Biochemist: The target is a DsrE family protein, and the binder is a nanobody, with both chains numbered sequentially rather than by an antibody scheme.

Target: MSSKLLVIIASGERETARTGLMYARNALRNGWMEDVKVVFFGPSESLVVEDDEVAGMARDVALAGESFACKAISDREGLSEGIGRLGVKVEYVGSIISNLIKDGYAPMVW

Starting nanobody: QVQLVQSGGGLVQAGGSLRLSCAASVRNFNFTFMGWYRQAPGKQRELVADILSDGYTIYADSGKGRFTISRDNAKNTVYLQMNRLKPEDTAVYYCHALRLRKPPYDAWGQGTQVTVSS

Predicted starting complex, target first:
């Protein structure tokens, strides 16, 4: 049974994204999992720059653990600098996601 | 160009309190985050606390339970109340403000020394 978690925040719907980020934050801060990685991949990349509440949660999560955002989407939408200021690493995430899953991270998508 | 003007540092005995202030030069500029970082001699600059425009607060572990951040959006001013100070809190404290948009904009204060003697 995996004790390592990959939380993918894809949704542009703020309450869905908030719920995934809240779980990731609490899992990190309370040590519920051996490790938690967070990836912003999809409409969430706009949301995280444009919605102050989601930005605050993302910064809180990035302080507690390692977070990534998809560079292809972020660059196309002019979001990369803003996302980086949250402490989120802007990278091509296809191989990152794949390698985490191969390394035994259990994926969940929000 | 936004300037952040800091006040309130100084020397204090262990167990004492200080309140730091930081005001932005413009009044109607909404910053996503306003907050405080600190840098002790020989160490990296580290987050102390952030506060969002809606009042959501983020605290680093080092000052949690002892430090309180607050903000007056009308004045673009942020405050850090530091209680039960310890010698390890000795550092230069920097105010930081960030507007998170396209492109993002941030500014840093000049720094203020906080020294806590035992």
């Amino acid at each position: 049974m995996s004790s390592k978690l990959l939380v993918i925040i894809a949704s542009g719907e703020r309450e869905t994204a908030r719920t995934g980020l809240m779980y990731a934050r609490n899992a990190l801060r309370n040590g519920w999992m051996e490790d938690v990685k967070v990836v912003f991949f999809g409409p969430s990349e706009s949301l995280v720059v444009e919605d102050d509440e989601v930005a605050g949660m993302a910064r809180d999560v990035a302080l507690a653990g390692e977070s990534f955002a998809c560079k292809a989407i972020s660059d196309r939408e002019g979001l990369s600098e803003g996302i980086g200021r949250l402490g989120v690493k802007v990278e091509y995430v296809g191989s990152i996601i794949s390698n985490l899953i191969k390394d035994g991270y259990a994926p969940m998508v929000w | 160009q936004v300037q952040l003007v800091q006040s309130g540092g100084g020397l204090v005995q262990a167990g004492g309190s200080l309140r730091l202030s930081c005001a932005a030069s413009v009044r109607n500029f909404n910053f996503t985050f306003m907050g405080w970082y600190r840098q002790a001699p020989g160490k990296q600059r580290e987050l102390v606390a952030d506060i969002l425009s809606d009042g959501y607060t983020i605290y680093a572990d080092s000052g949690k339970g002892r430090f309180t951040i607050s903000r007056d959006n009308a004045k673009n001013t942020v405050y850090l109340q530091m209680n039960r100070l310890k010698p390890e809190d000795t550092a230069v404290y920097y105010c930081h403000a960030l507007r998170l948009r396209k492109p993002p904009y941030d500014a840093w204060g000049q720094g203020t020394q906080v020294t806590v003697s035992s």

What is the site like?

Structural biologist: It is mostly helical. The target's acidic D52, D60 and E81 and basic R59 and R85 accompany a nonpolar patch around V49, A55 and L86. All the structures and binding effects here are computed predictions, not laboratory measurements.

Biochemist: Each step modifies the reference, meaning the best nanobody so far. What does the substitution D106N do?

Structural biologist: D106, in CDR3, forms a salt bridge with target R85. The variant is a far poorer predicted binder, with no reliable placement on the target. Asparagine is similar in size but neutral, so the charge probably matters.

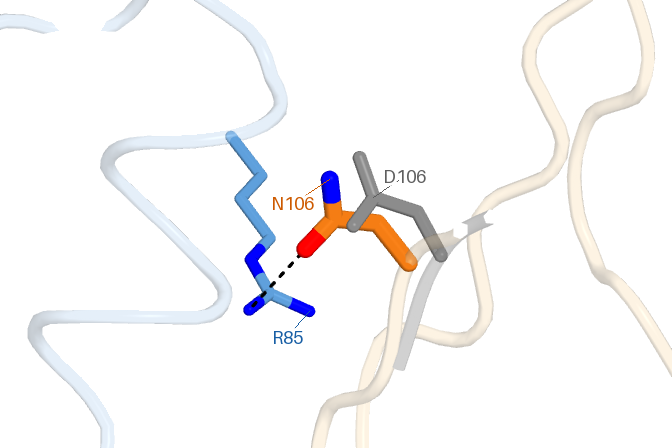
D106N beside target R85, with the old side chain gray, the new one orange and target residues blue. These views use one predicted model apiece and draw its polar contacts as dashes; the text follows the consensus of the predictions, so the two can differ.

Biochemist: What about L98F/P104D in CDR3?

Structural biologist: Both original residues lie against target R85, and P104 also meets E81 and G82. The pair gives a poorer predicted binder. F98 keeps its contact, and D104 bridges to R85 but approaches E81, whose repulsion may offset that gain.

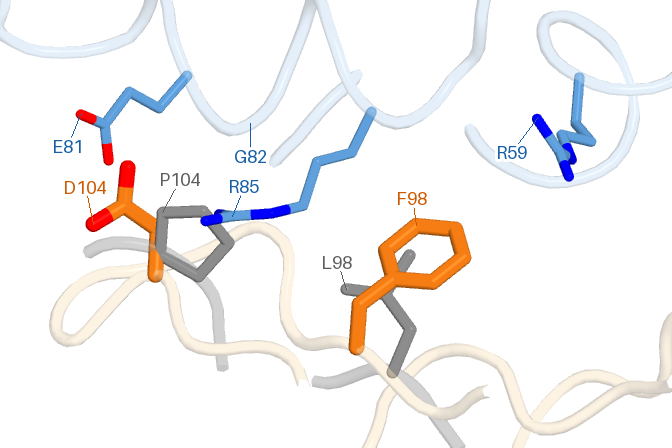
L98F/P104D with target R59, E81, G82 and R85.

Biochemist: And L100F?

Structural biologist: L100 in CDR3 rests on target V49, G82 and L86. Phenylalanine makes this a much poorer predicted binder. No dependable pose emerges, perhaps because the ring is too bulky for that patch.

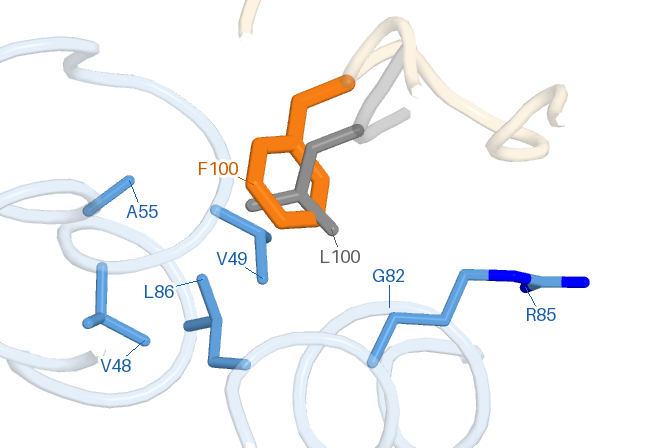
L100F among target V49, A55, G82 and L86.

Biochemist: How does S53D/I58F fare in CDR2?

Structural biologist: S53 hydrogen-bonds to target D52, while I58 leans on R59 and D60. The result is a far poorer predicted binder whose position is uncertain. An acid beside D52 could be repelled, though the ring may also contribute.

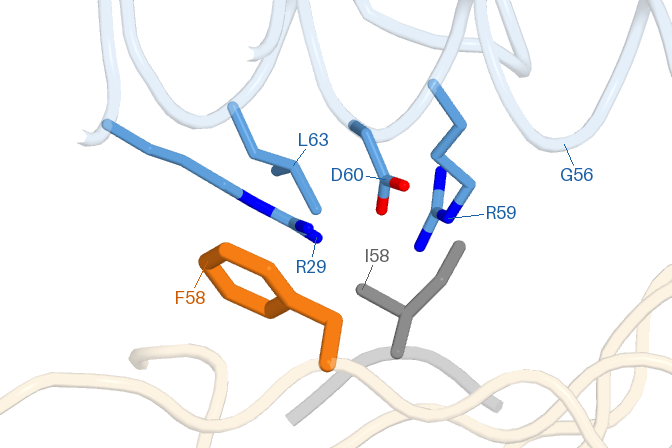
I58F near target R59, D60 and L63.

Biochemist: What happens with L98I/Y105R?

Structural biologist: L98 contacts target R85, which Y105, also in CDR3, only grazes. This is a poorer predicted binder. The replacements make much the same contacts, although binder T32 and K102 lose touch with target D52 and L79. Extra positive charge near R85 may be unwelcome.

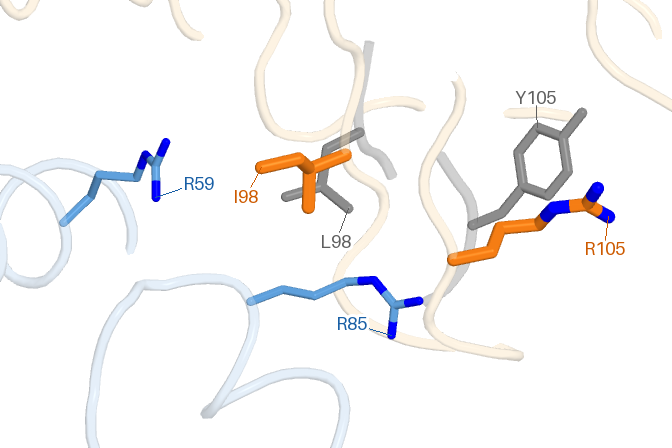
L98I/Y105R with target R59 and R85.

Biochemist: And L52K/R101Y?

Structural biologist: L52 in CDR2 covers target G56, and R101 in CDR3 brushes V49. Together the substitutions yield a much poorer predicted binder. Without a trustworthy pose, contacts cannot explain why.

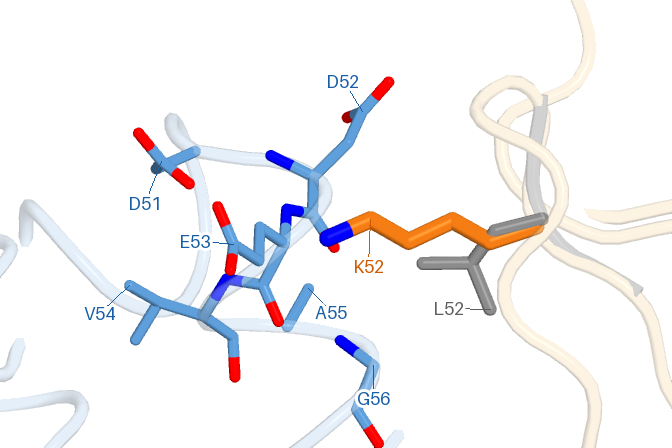
L52K laid onto the earlier pose, near target D52, E53 and G56.

Biochemist: What about the pairing L52K/L100W?

Structural biologist: Those leucines cover target G56 and the V49, G82, L86 patch, respectively. Replacing both produces a far poorer predicted binder. K52 bridges to target D60 but sits near R25, and binder Y56 loses its hydrogen bond to D60. W100 leaves target G82 and reaches D52 and A55. Repulsion and bulk may outweigh the new contacts.

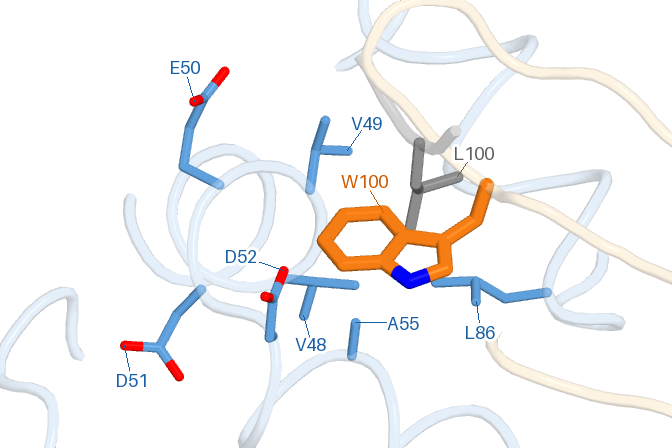
L100W among target V49, D52, A55 and L86.

Biochemist: Where does L98Y/R101E lead?

Structural biologist: L98 lies on target R85, and R101 skims V49. The variant is a much poorer predicted binder, lacking a convincing pose. Glutamate may suit the target's nearby E50 and D52 badly, but tyrosine's effect cannot be separated.

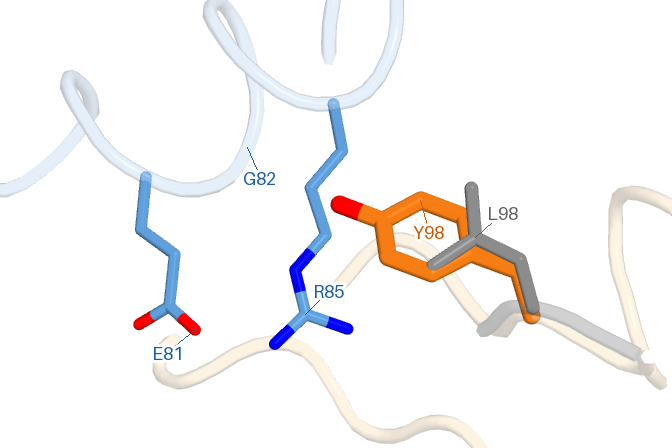
L98Y with target E81, G82 and R85.

Biochemist: What does Y59A/K102A do?

Structural biologist: Y59 in CDR2 has no consistent partner, whereas K102 in CDR3 hydrogen-bonds to the target's E77 backbone and touches G78 and L79. Trimming both leaves a poorer predicted binder. Neither alanine engages steadily, so losing the lysine's reach is a plausible cause.

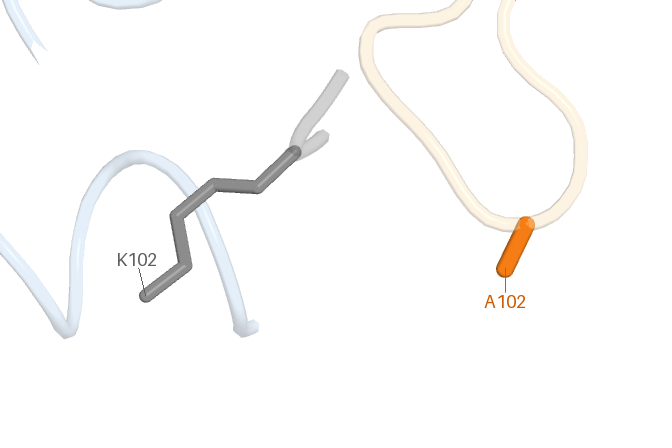
K102A, with the old binder laid onto the new pose.

Biochemist: And I58F/P104V?

Structural biologist: I58 meets target R59 and D60, while P104 spans E81, G82 and R85. This one is a poorer predicted binder. F58 rests on target L63 instead, and V104 keeps only E81, suggesting a looser fit around both arginines.

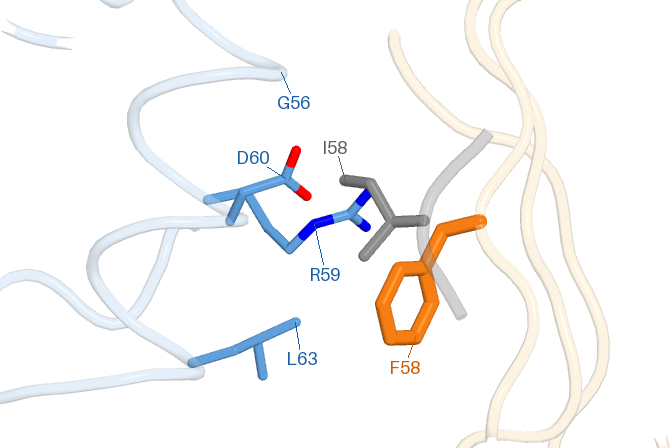
I58F with target G56, R59, D60 and L63.

Biochemist: How about I58V/D106E?

Structural biologist: I58 sits against target R59 and D60, and D106 pairs with R85. The design comes out a poorer predicted binder. Both replacements retain those interactions, but binder T32, K102 and P104 each lose a contact. The altered side-chain lengths may disturb neighboring packing.

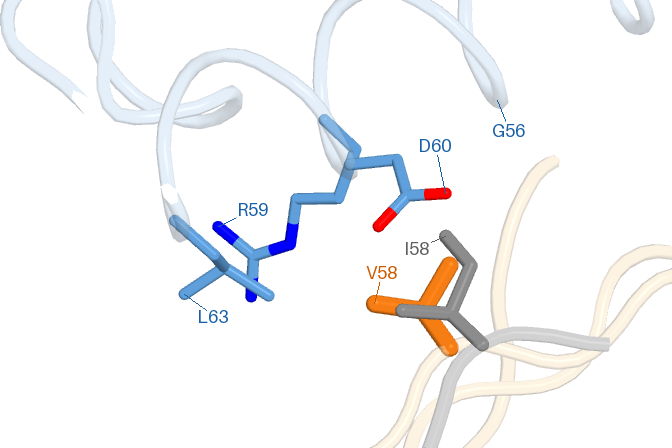
I58V beside target R59, D60 and L63.

Biochemist: What comes of L98I/D106P?

Structural biologist: Both original residues engage target R85, by packing and by charge. The outcome is a far poorer predicted binder with no settled pose. Proline removes the acid and restricts the backbone, and either could hurt.

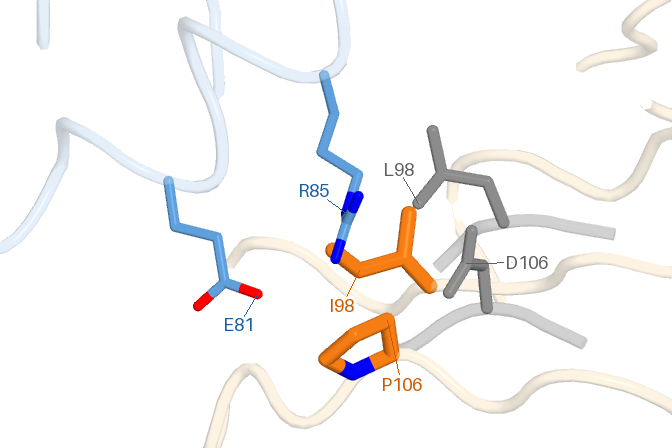
L98I/D106P with target E81 and R85.

Biochemist: And S53K?

Structural biologist: S53 supplies a hydrogen bond to target D52. Lysine gives a better predicted binder, which becomes the reference. K53 has no stable target contact, so no direct bond explains it. Positive charge may simply complement this acidic region.

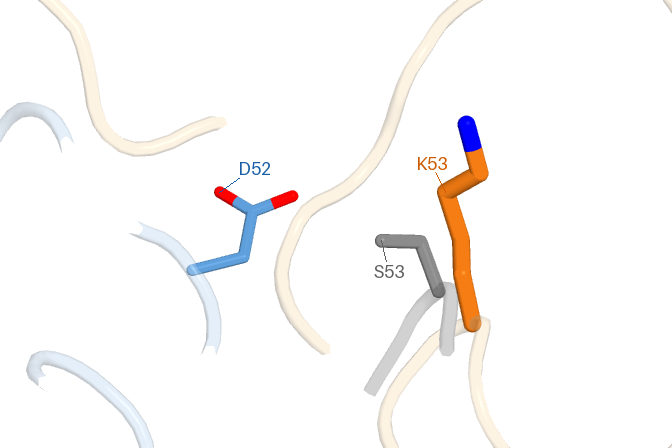
S53K near target D52.

Biochemist: With K53 carried forward, what does D54T do?

Structural biologist: D54 in CDR2 makes no lasting target contact. The variant is a much poorer predicted binder. T54 hydrogen-bonds to target D52, but the nanobody shifts, losing packing on D52, L79 and R85. In this background, that movement seems to cost more than the bond provides.

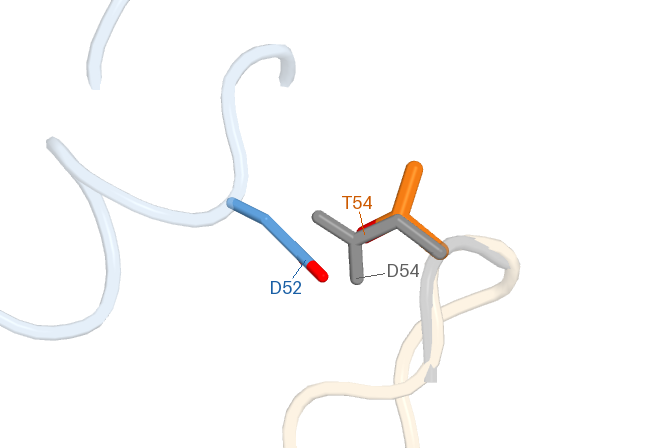
D54T near target D52, with the old binder laid onto the new pose.

Biochemist: What about R101N/D106W?

Structural biologist: In the current reference, R101 forms a salt bridge with target D52, as D106 does with R85. Changing both makes a far poorer predicted binder. It cannot be placed reliably, plausibly because both charge pairs are gone.

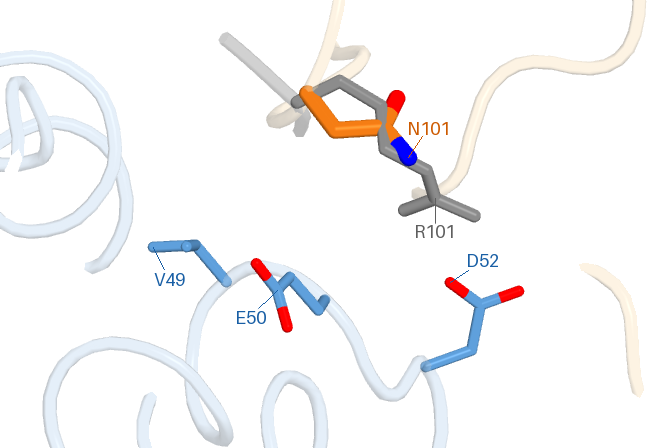
R101N with target V49, E50 and D52.

Biochemist: How does K102R/P104L fare?

Structural biologist: K102 now bridges to target E50, besides contacting the E77 backbone and L79, while P104 covers E81, G82 and R85. This is a better predicted binder, and both substitutions join the reference. R102 keeps the polar interactions, L104 lies against E81 and R85, and binder R101 gains a hydrogen bond to the E50 backbone. The loop may sit more snugly, though neither substitution can be credited alone.

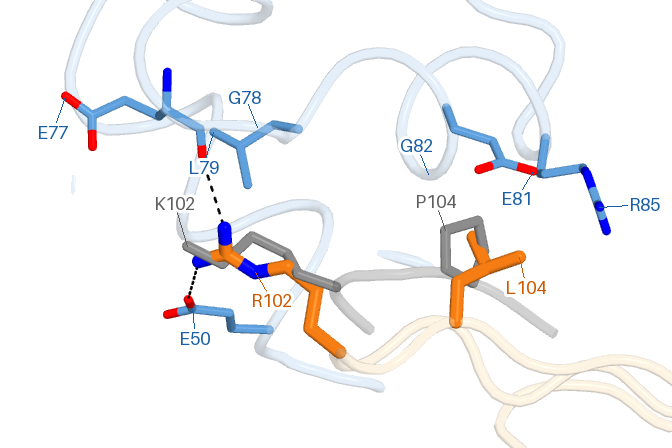
K102R/P104L with target E50, E77, E81 and R85.

Biochemist: And L52P/R102F?

Structural biologist: L52 touches target D52 and G56, and R102 holds E50 and the E77 backbone. A much poorer predicted binder results. P52 keeps only G56, F102 finds no steady partner, and binder Y56 loses hydrogen bonds to target R25 and D60. Polar losses in both loops are the likely cause.

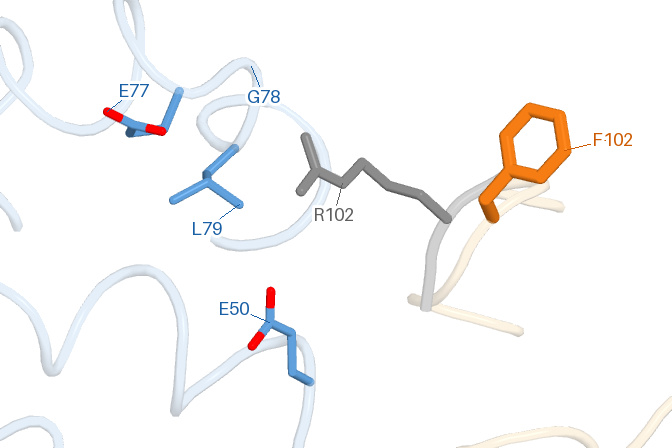
R102F near target E50, E77, G78 and L79.

Biochemist: What happens with L98E/L104R?

Structural biologist: Both leucines contact target R85, with L104 also on E81. The charged version is a far poorer predicted binder. E98 forms salt bridges with target R59 and R85, and R104 with E81, but R104 also nears R85. Repulsion and the cost of stripping water from charges may outweigh those bridges.

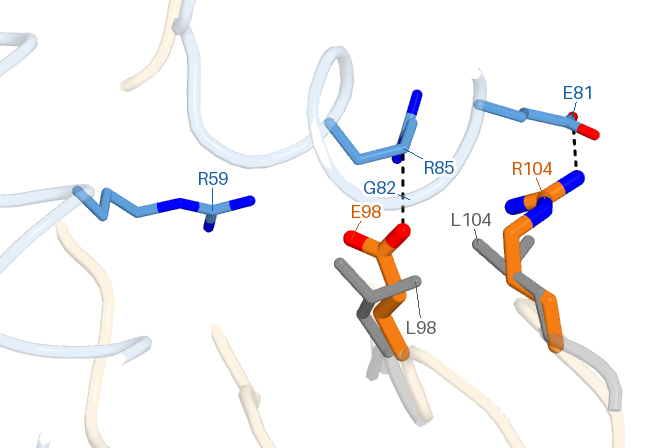
L98E/L104R with target R59, E81, G82 and R85.

Biochemist: And L52T/D54T?

Structural biologist: L52 rests on target D52 and G56, while D54 has no regular partner. The combination is a better predicted binder and becomes the reference. Both threonines touch the target only lightly, and binder Y56 settles onto G56 and M57, although R102 loses its bridge to E50. A smaller residue at 52 may let CDR2 accommodate T54, which is unfavorable alone earlier, but CDR3 also differs between those backgrounds.

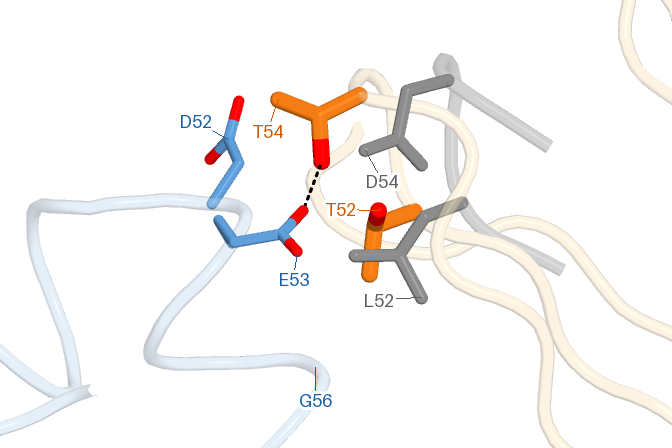
L52T/D54T with target D52, E53 and G56.

Biochemist: Which design is best overall?

Structural biologist: The one carrying L52T/S53K/D54T/K102R/P104L. It is a far better predicted binder than the starting nanobody, with a confidently modelled interface.

Final nanobody: QVQLVQSGGGLVQAGGSLRLSCAASVRNFNFTFMGWYRQAPGKQRELVADITKTGYTIYADSGKGRFTISRDNAKNTVYLQMNRLKPEDTAVYYCHALRLRRPLYDAWGQGTQVTVSS

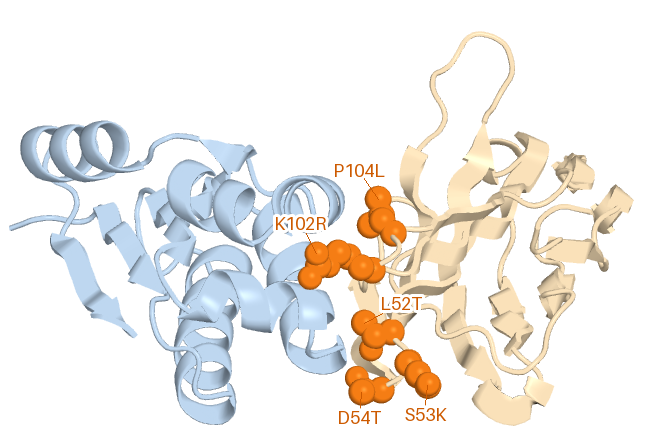
The final complex, with the target pale blue, the binder pale orange and side chains differing from the start as orange spheres.

Biochemist: So what does this target want from a binder?

Structural biologist: The predictions favor an acid plus nonpolar packing at each of two target arginines. Target R59 takes a salt bridge from binder D50, a hydrogen bond from framework Y37 and packing from F33 and I58. Target R85 pairs with binder D106, flanked by L98 and L104. Binder F33 and L100 cover target L86, while Y56 hydrogen-bonds to D60. Single substitutions support aspartate at 106 and leucine at 100, whereas the roles of F33, Y37, D50 and Y56 rest on modelled contacts alone.

Toward the target's acidic E50 and D52 region, the predictions favor basic residues at binder positions 53, 101 and 102, with threonines at 52 and 54 taken together. They disfavor removing the charge at 106, aromatic bulk at 100 and, judging from paired substitutions, rings at 58 or 98 and charges at 98 or 104. An added salt bridge or hydrogen bond does not by itself make a better predicted binder, so judge each substitution by what happens across the whole interface.